# Fitting a helical minibinder to a DUF4440 protein

An arginine on a loop of the target, a DUF4440 domain-containing protein from Micrococcales, places a positive charge beside a largely hydrophobic stretch of strands. A 67-residue minibinder lays two helices across this site.

Target sequence: MRATIAVADYGRGMRESDTEPFRAIRDAELSLLTSETRRDATRTAALLADGFVEIGRSGRRWTAPEIVAALAEEPERPAPTTSDWLFNRVAADLVLVTYVIRSDGSESRHSSLWRTDGPVLVFHQGTVVAS

Starting binder sequence: MRSSDGLFGALSDALRRALETNEEMLELFLRENPDADVDERREAVEIYRETRSAIYDVLNAPYLLAN

Predicted complex (target, then binder):
């Protein structure tokens, strides 16, 4: 019974998202990758926690209002291909998610930290992966 | 502000605890599954390593430690 999972299950990585809260978090992460969500500032903002931070490739810190504005300005594009999902409940209310985005011969690895209530995104970082 | 604006301080504490749990979970897997095959062992180690790396990425983000 998943609702009774003890603290010993914290930190165990899961590749599959068939169970909650991983399914809801995966759906929310994927939603943020779509132009439908990105061009809707209210919808995008609703997925971000107070104090949300994204770390850009330069190491610059981006706030929620800055990210909402930036995503709304992006050209429309198909949702990218994702793979290599890994979910880890790092605390009772926190899930760490990693995955890979592949597009046009490039690959980037992404890390997101989600609060399970909502869910809402607390932290995101993407890095380009060579080869 | 205080604890709300200190969000990353609380996250850092949770993530440092998660580093310890992540190591313990790999040790537990190996102890509880002595007959796991090579692929199962490799997967467990890979999950451990990916999780550890992702936790360190968050902990070492330049702006999180300033708070």
């Amino acid at each position: 019974m998943r609702a009774t999972i003890a603290v010993a299950d914290y930190g165990r990585g899961m590749r599959e998202s068939d169970t909650e809260p991983f399914r809801a978090i995966r759906d929310a992460e994927l939603s943020l990758l779509t132009s439908e969500t990105r061009r809707d500032a209210t919808r995008t903002a609703a997925l971000l926690a107070d104090g949300f931070v994204e770390i850009g490739r330069s190491g610059r810190r981006w706030t929620a209002p800055e990210i909402v504005a930036a995503l709304a300005e992006e050209p429309e594009r198909p949702a990218p291909t994702t793979s290599d999902w890994l979910f880890n409940r790092v605390a009772a209310d926190l899930v760490l998610v990693t995955y890979v985005i592949r597009s046009d011969g490039s690959e980037s690895r992404h890390s997101s930290l989600w609060r399970t209530d909502g869910p809402v995104l607390v932290f995101h970082q993407g890095t380009v992966v060579a080869s | 502000m205080r604890s709300s604006d200190g969000l990353f301080g609380a996250l850092s504490d949770a993530l440092r605890r998660a580093l310890e749990t992540n190591e313990e979970m790999l040790e537990l897997f190996l102890r509880e599954n002595p007959d796991a095959d090579v692929d199962e062992r490799r997967e467990a180690v890979e999950i451990y390593r990916e999780t550890r790396s992702a936790i360190y990425d968050v902990l070492n983000a330049p702006y999180l430690l300033a708070n």

All structures and binding outcomes here, however plausible, are computed rather than measured. Each variant makes one or two swaps in the running best, initially the starting binder.

## The loop edge

Problem: Binder F29 grazes target R12. In which direction, if any, does F to Y at position 29 move binding?

Solution: Sharply upward in the prediction, and the swap is kept. Y29 has no steady target contact, so nothing local explains the gain. Elsewhere, binder L15 and Y48 now meet target L113 and R12, respectively.

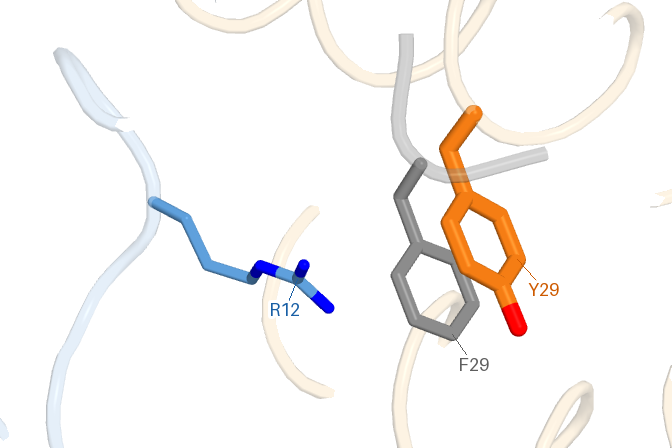
F to Y at position 29 near target R12, with the old side chain gray, the new one orange and target residues blue. The close-ups each come from a single predicted structure, whose polar contacts are dashed; some don't hold up in repeat predictions, and the text doesn't count them.

## The strands and the helix faces

Problem: Binder A61 brushes target I55, F123 and Q125. Does A to S at position 61 make a stronger or weaker binder?

Solution: Stronger, as modelled, and it carries forward. S61 hydrogen-bonds to target Q125, suggesting that a small hydroxyl suits this polar spot among hydrophobic neighbors.

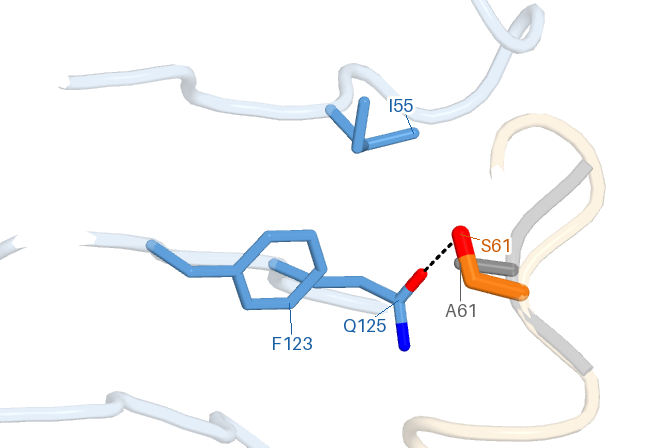
A to S at position 61, with target I55, F123 and Q125.

Problem: Binder L64 has no steady target contact in the running best. Is L to A at position 64 likely to reinforce the interaction?

Solution: No, it is predicted to undermine it badly. A64 also lacks a partner, while binder N22 and Y48 lose target G11. The effect appears indirect.

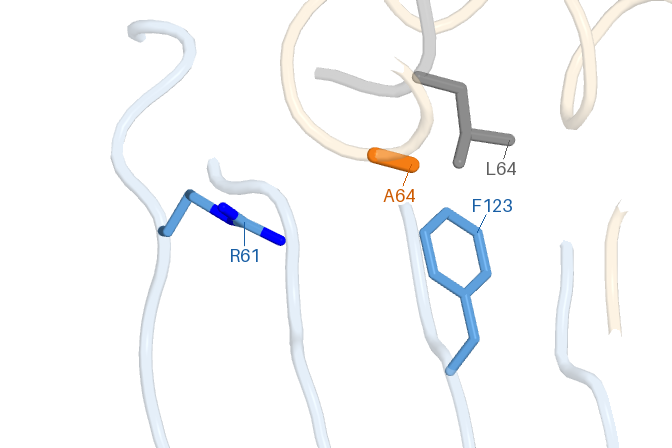
L to A at position 64, with target R61 and F123.

Problem: Binder L15 rests against target V90 and L113. Following L to W at position 15, how does binding compare with the running best?

Solution: It is computed to be far worse. No reliable bound arrangement emerges, perhaps because tryptophan is too bulky for this hydrophobic patch.

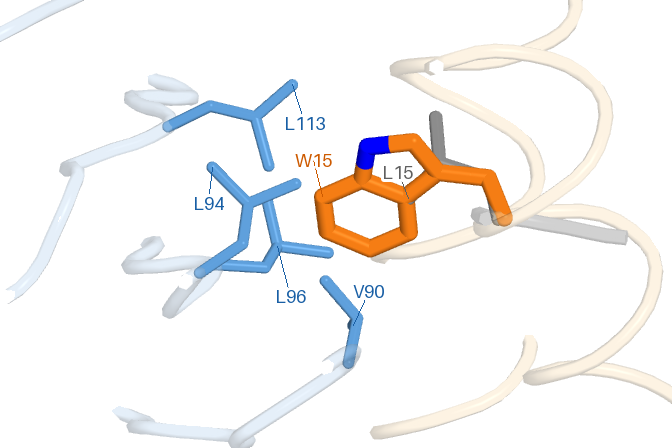
L to W at position 15, laid onto the earlier pose, with target V90, L94, L96 and L113.

Problem: Binder N22 hydrogen-bonds to the backbone of target G11, and binder Y63 lies against target I55 and R61. Do N to S at position 22 and Y to F at position 63 leave the target bound more firmly?

Solution: No, much less firmly in the model. The binder shifts, S22 loses the hydrogen bond, and F63 meets target V53, I55 and F123. Either swap could be responsible.

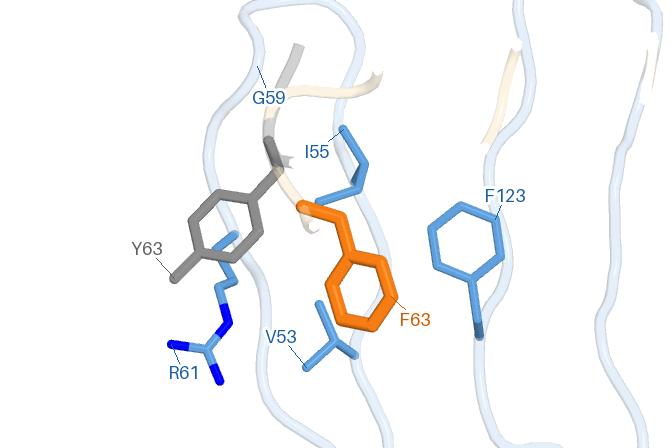
Y to F at position 63, with target V53, I55, R61 and F123.

Problem: Binder P62 just reaches target Q125, and binder L64 has no steady partner. Do P to L at position 62 and L to A at position 64 strengthen, weaken or preserve binding?

Solution: They greatly strengthen predicted binding, and both are kept. The pose shifts: L62 sits against target F123, binder L65 reaches target I55, binder E43 forms a salt bridge with target R15, and binder T51 hydrogen-bonds to target N88. Binder T21 and N22 leave the target loop. Since the swap at 64 alone fares badly, L62 probably drives the gain, perhaps by adding hydrophobic contact and relieving proline's constraint on the helix.

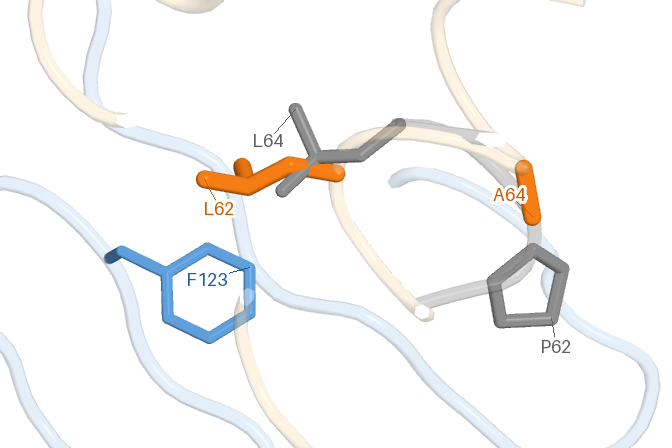
P to L at position 62 and L to A at position 64, with target F123 and the old binder laid onto the new pose.

## The first helix and the hydrophobic center

Problem: Binder M25 skims target Y10. Which way, if at all, does M to K at position 25 move binding?

Solution: No clear change is predicted, so M25 stays. K25 forms a salt bridge with target D9, but the cost of shedding water may cancel its benefit.

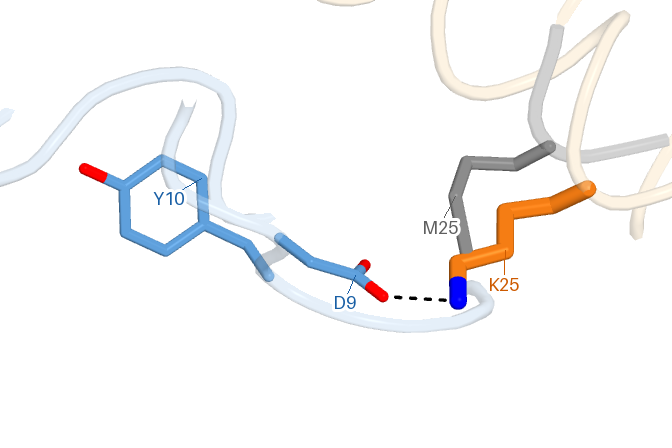
M to K at position 25, with target D9 and Y10.

Problem: Binder A18 nestles against target V90. Is the variant with A to G at position 18 stronger or weaker than the running best?

Solution: Weaker, by prediction. G18 hardly reaches target V90. Losing the methyl group probably costs both packing and helix stability.

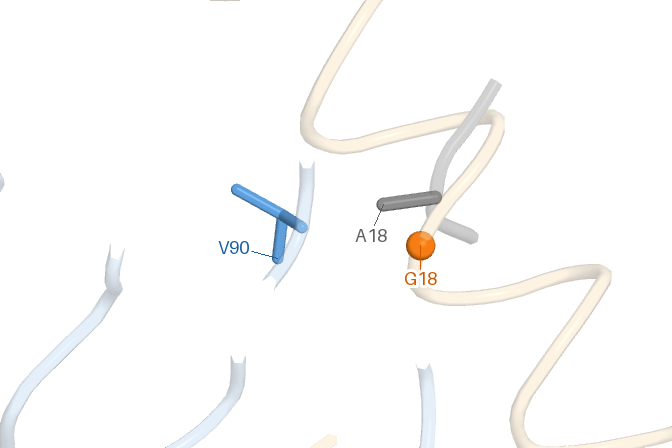
A to G at position 18, with target V90.

Problem: Binder L11 contacts target L94, L113 and V122, and binder V58 contacts target F123. Are L to V at position 11 and V to E at position 58 likely to reinforce the interaction?

Solution: No, they are expected to undermine it severely. The model cannot place the binder reliably. A shorter side chain could leave a gap, and a charge suits a hydrophobic surface poorly, but neither swap is tested alone.

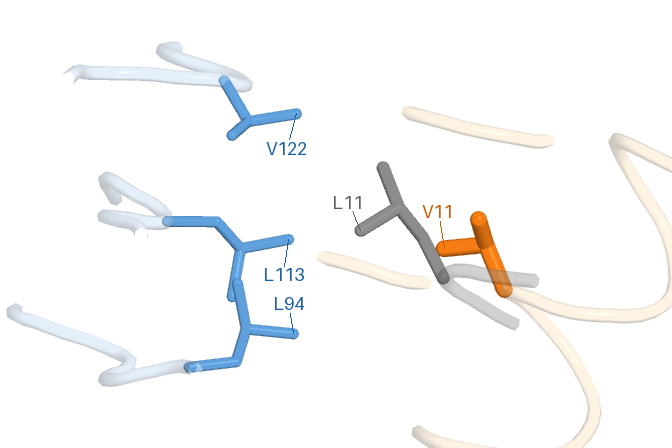
L to V at position 11, laid onto the earlier pose, with target L94, L113 and V122.

## Along the second helix

Problem: Binder I47 lies across target R12, G13 and R15. After I to S at position 47, how does binding compare?

Solution: It is modelled as worse. S47 only brushes target R12 and G13, and binder E43 loses its salt bridge with target R15. Isoleucine's bulk may help seat the loop.

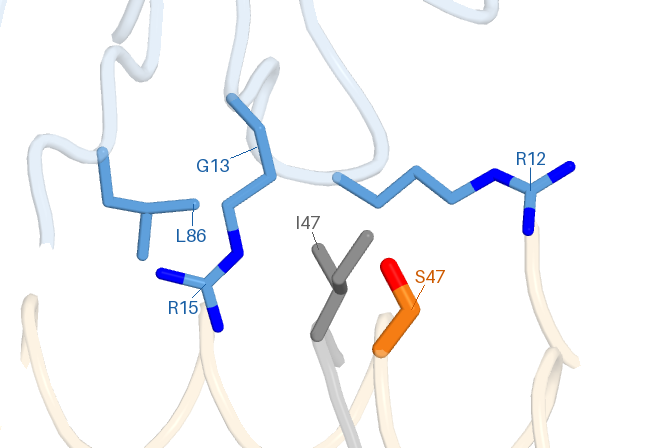
I to S at position 47, with target R12, G13, R15 and L86.

Problem: Binder S61 hydrogen-bonds to target Q125. Does S to Y at position 61 hold the target more firmly?

Solution: No, less firmly in the prediction. Y61 lies against target F123 and Q125 and hydrogen-bonds to target T127. These contacts apparently do not repay fitting a large ring and losing serine's hydrogen bond.

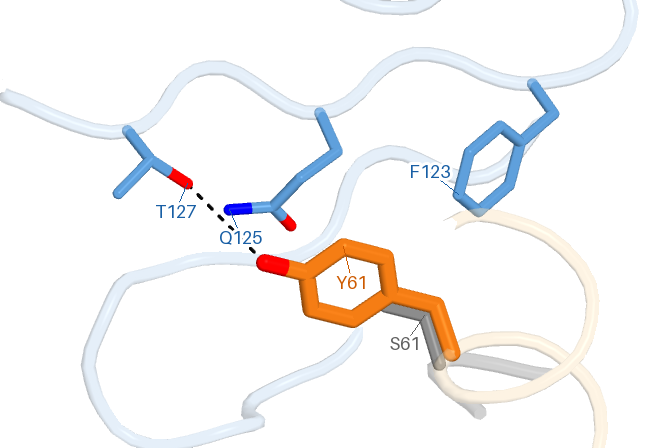
S to Y at position 61, with target F123, Q125 and T127.

Problem: Binder Y29 grazes target R12, while binder I47 spans target R12, G13 and R15. Do Y to F at position 29 and I to S at position 47 strengthen, weaken or preserve binding?

Solution: They greatly weaken computed binding. S47 again makes little contact, and F29 has no steady partner. The drop exceeds that for S47 alone, suggesting that tyrosine's hydroxyl matters, though the contacts do not show why.

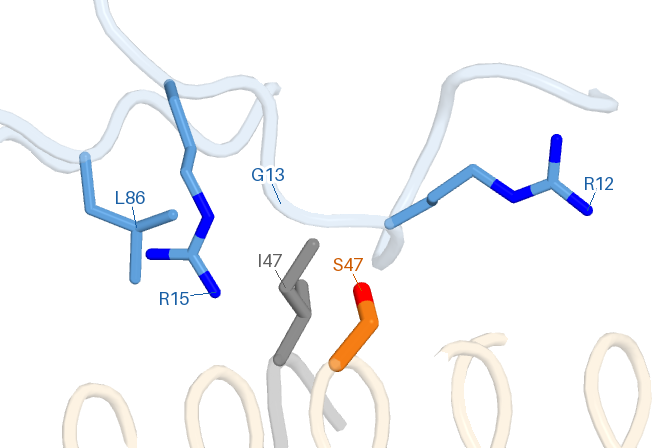
I to S at position 47 in the double variant, with target R12, G13, R15 and L86.

Problem: Binder D37 has no steady target contact, while binder E50 forms a salt bridge with target R15 and touches target L86. In which direction, if any, do D to S at position 37 and E to I at position 50 move binding?

Solution: Downward, as predicted. I50 keeps target L86 but cannot pair with the arginine. That lost bridge is a plausible cause, although the swap at 37 may contribute.

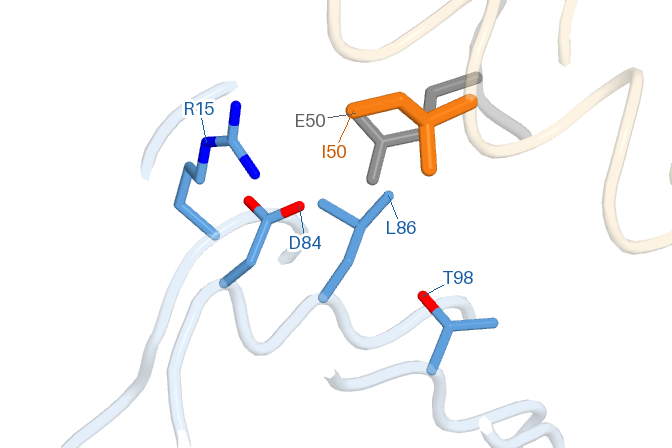
E to I at position 50, with target R15, D84, L86 and T98.

Problem: Binder A54 lightly touches target L96 and T98. Does A to M at position 54 give a stronger or weaker binder?

Solution: Much weaker, in the model. M54 presses against target L86 and T98, so the longer chain may crowd a place where helix and strands run close.

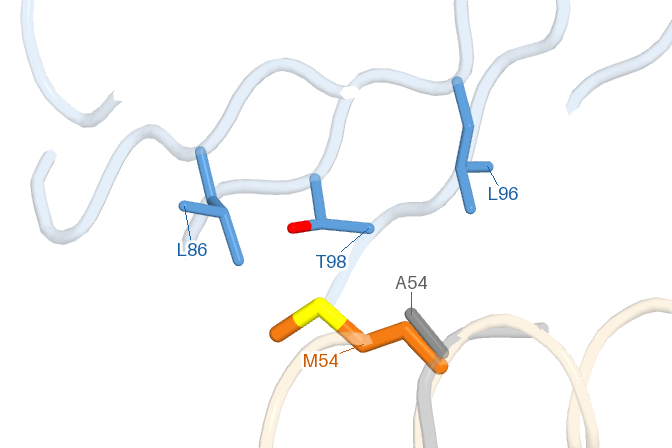
A to M at position 54, with target L86, L96 and T98.

## Around the arginine-bearing loop

Problem: Binder M25 makes only glancing contact with target Y10. Is M to I at position 25 likely to reinforce the interaction?

Solution: No, a large loss is predicted. I25 meets target G11 and R12, while binder Y48 loses that arginine. Since lysine is tolerated, a flexible, unbranched chain may fit better than one branched near the backbone.

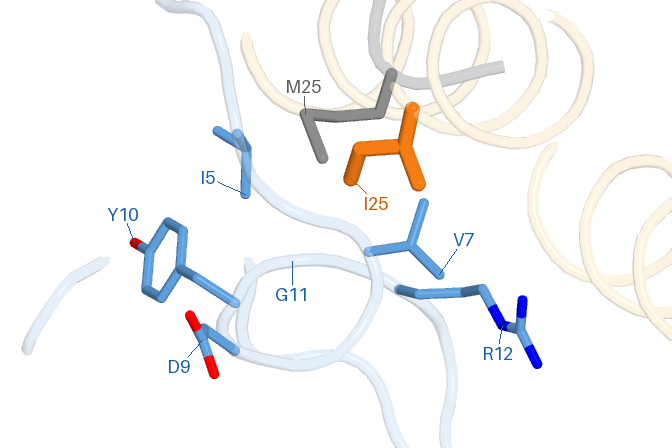
M to I at position 25, with target Y10, G11, R12 and their neighbors.

Problem: Binder D35 sits in a loop without steady target contact. Following D to E at position 35, how does binding compare?

Solution: It is computed to be comparable, and D35 stays. E35 keeps the charge and likewise finds no partner, which probably explains the tolerance.

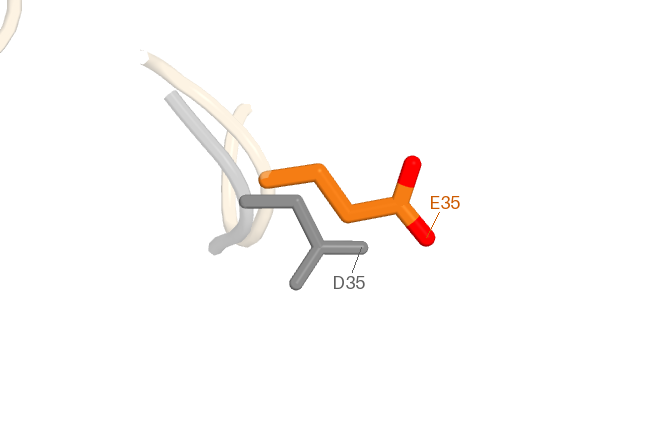
D to E at position 35, with no target residue close enough to draw.

Problem: Binder Y29 just reaches target R12. Does Y to W at position 29 leave the target bound more firmly?

Solution: No, less firmly, as modelled. W29 also only grazes target R12, so the contacts leave the preference unexplained.

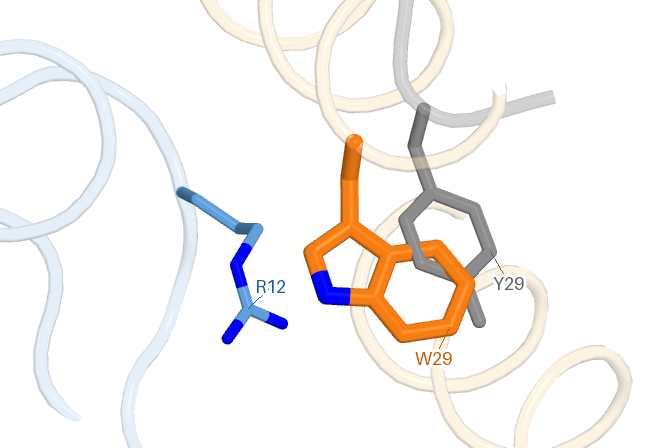
Y to W at position 29, with target R12 and the old binder laid onto the new pose.

Problem: Binder I47 covers target R12, G13 and R15. Does I to A at position 47 strengthen, weaken or preserve binding?

Solution: It weakens predicted binding. A47 retains only target R12, and binder E43 again loses its salt bridge. Alanine and serine both fall short, which points to lost bulk more than polarity.

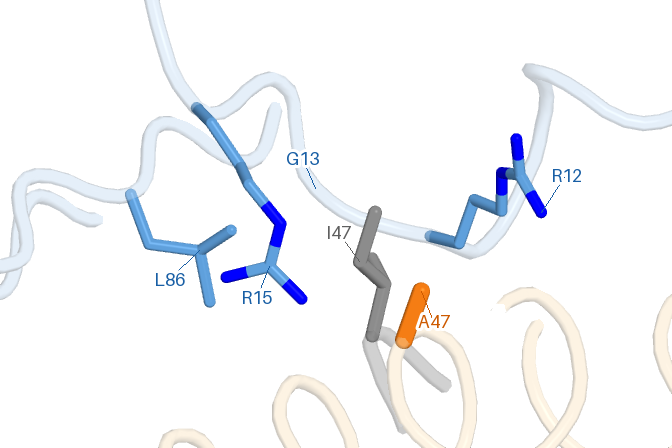
I to A at position 47, with target R12, G13, R15 and L86.

Problem: Binder A14 skims target V90, A91 and L94, and binder I47 rests on target R12, G13 and R15. Which way, if at all, do A to L at position 14 and I to Q at position 47 move binding?

Solution: Steeply downward in the prediction, with no dependable bound structure. Crowding at 14 and poorer packing at 47 are both possible, and cannot be separated.

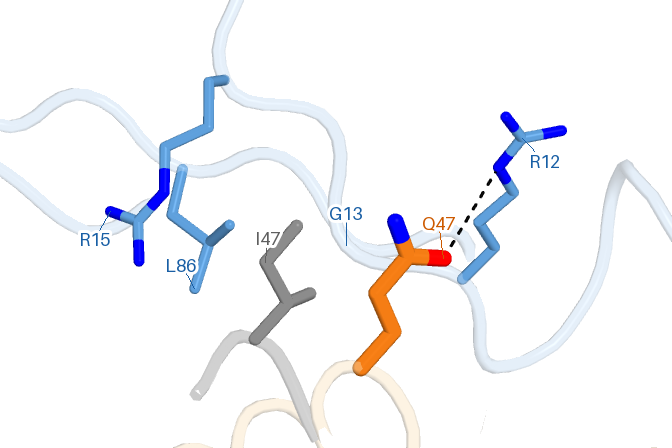
I to Q at position 47, with target R12, G13, R15 and L86.

## The whole interface

The overall best combines F to Y at position 29, A to S at position 61, P to L at position 62 and L to A at position 64. It is predicted to bind far better than the start, with a confidently modelled interface.

Final binder sequence: MRSSDGLFGALSDALRRALETNEEMLELYLRENPDADVDERREAVEIYRETRSAIYDVLNSLYALAN

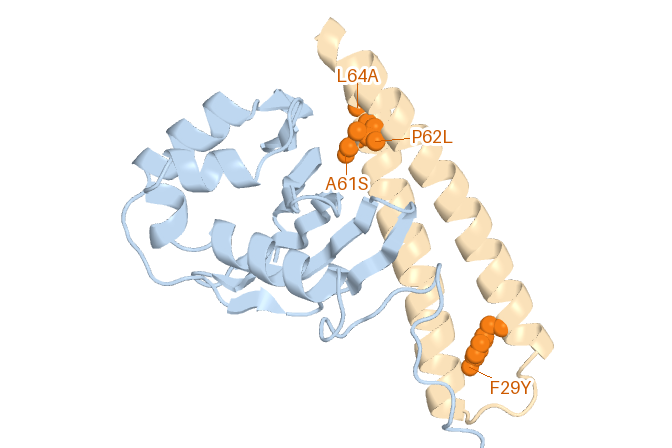
The final complex, with the target pale blue, the binder pale orange and side chains that differ from the start as orange spheres.

On the strands, the predictions favor moderately sized hydrophobic side chains: binder L11 and L15 over target V90, L94, L113 and V122, and binder V58 and L62 against target F123. They favor alanine at binder positions 18 and 54, and serine at 61 to hydrogen-bond with target Q125.

At the loop, they favor a bulky hydrophobic residue such as binder I47, flanked by acidic E43 and E50 paired with target R15. Tyrosine is preferred at binder position 29 despite little direct contact, and a flexible chain at 25.

They argue against shrinking binder positions 18 or 47, placing isoleucine at 25, or putting large side chains at 15, 54 or 61, even where extra contacts form.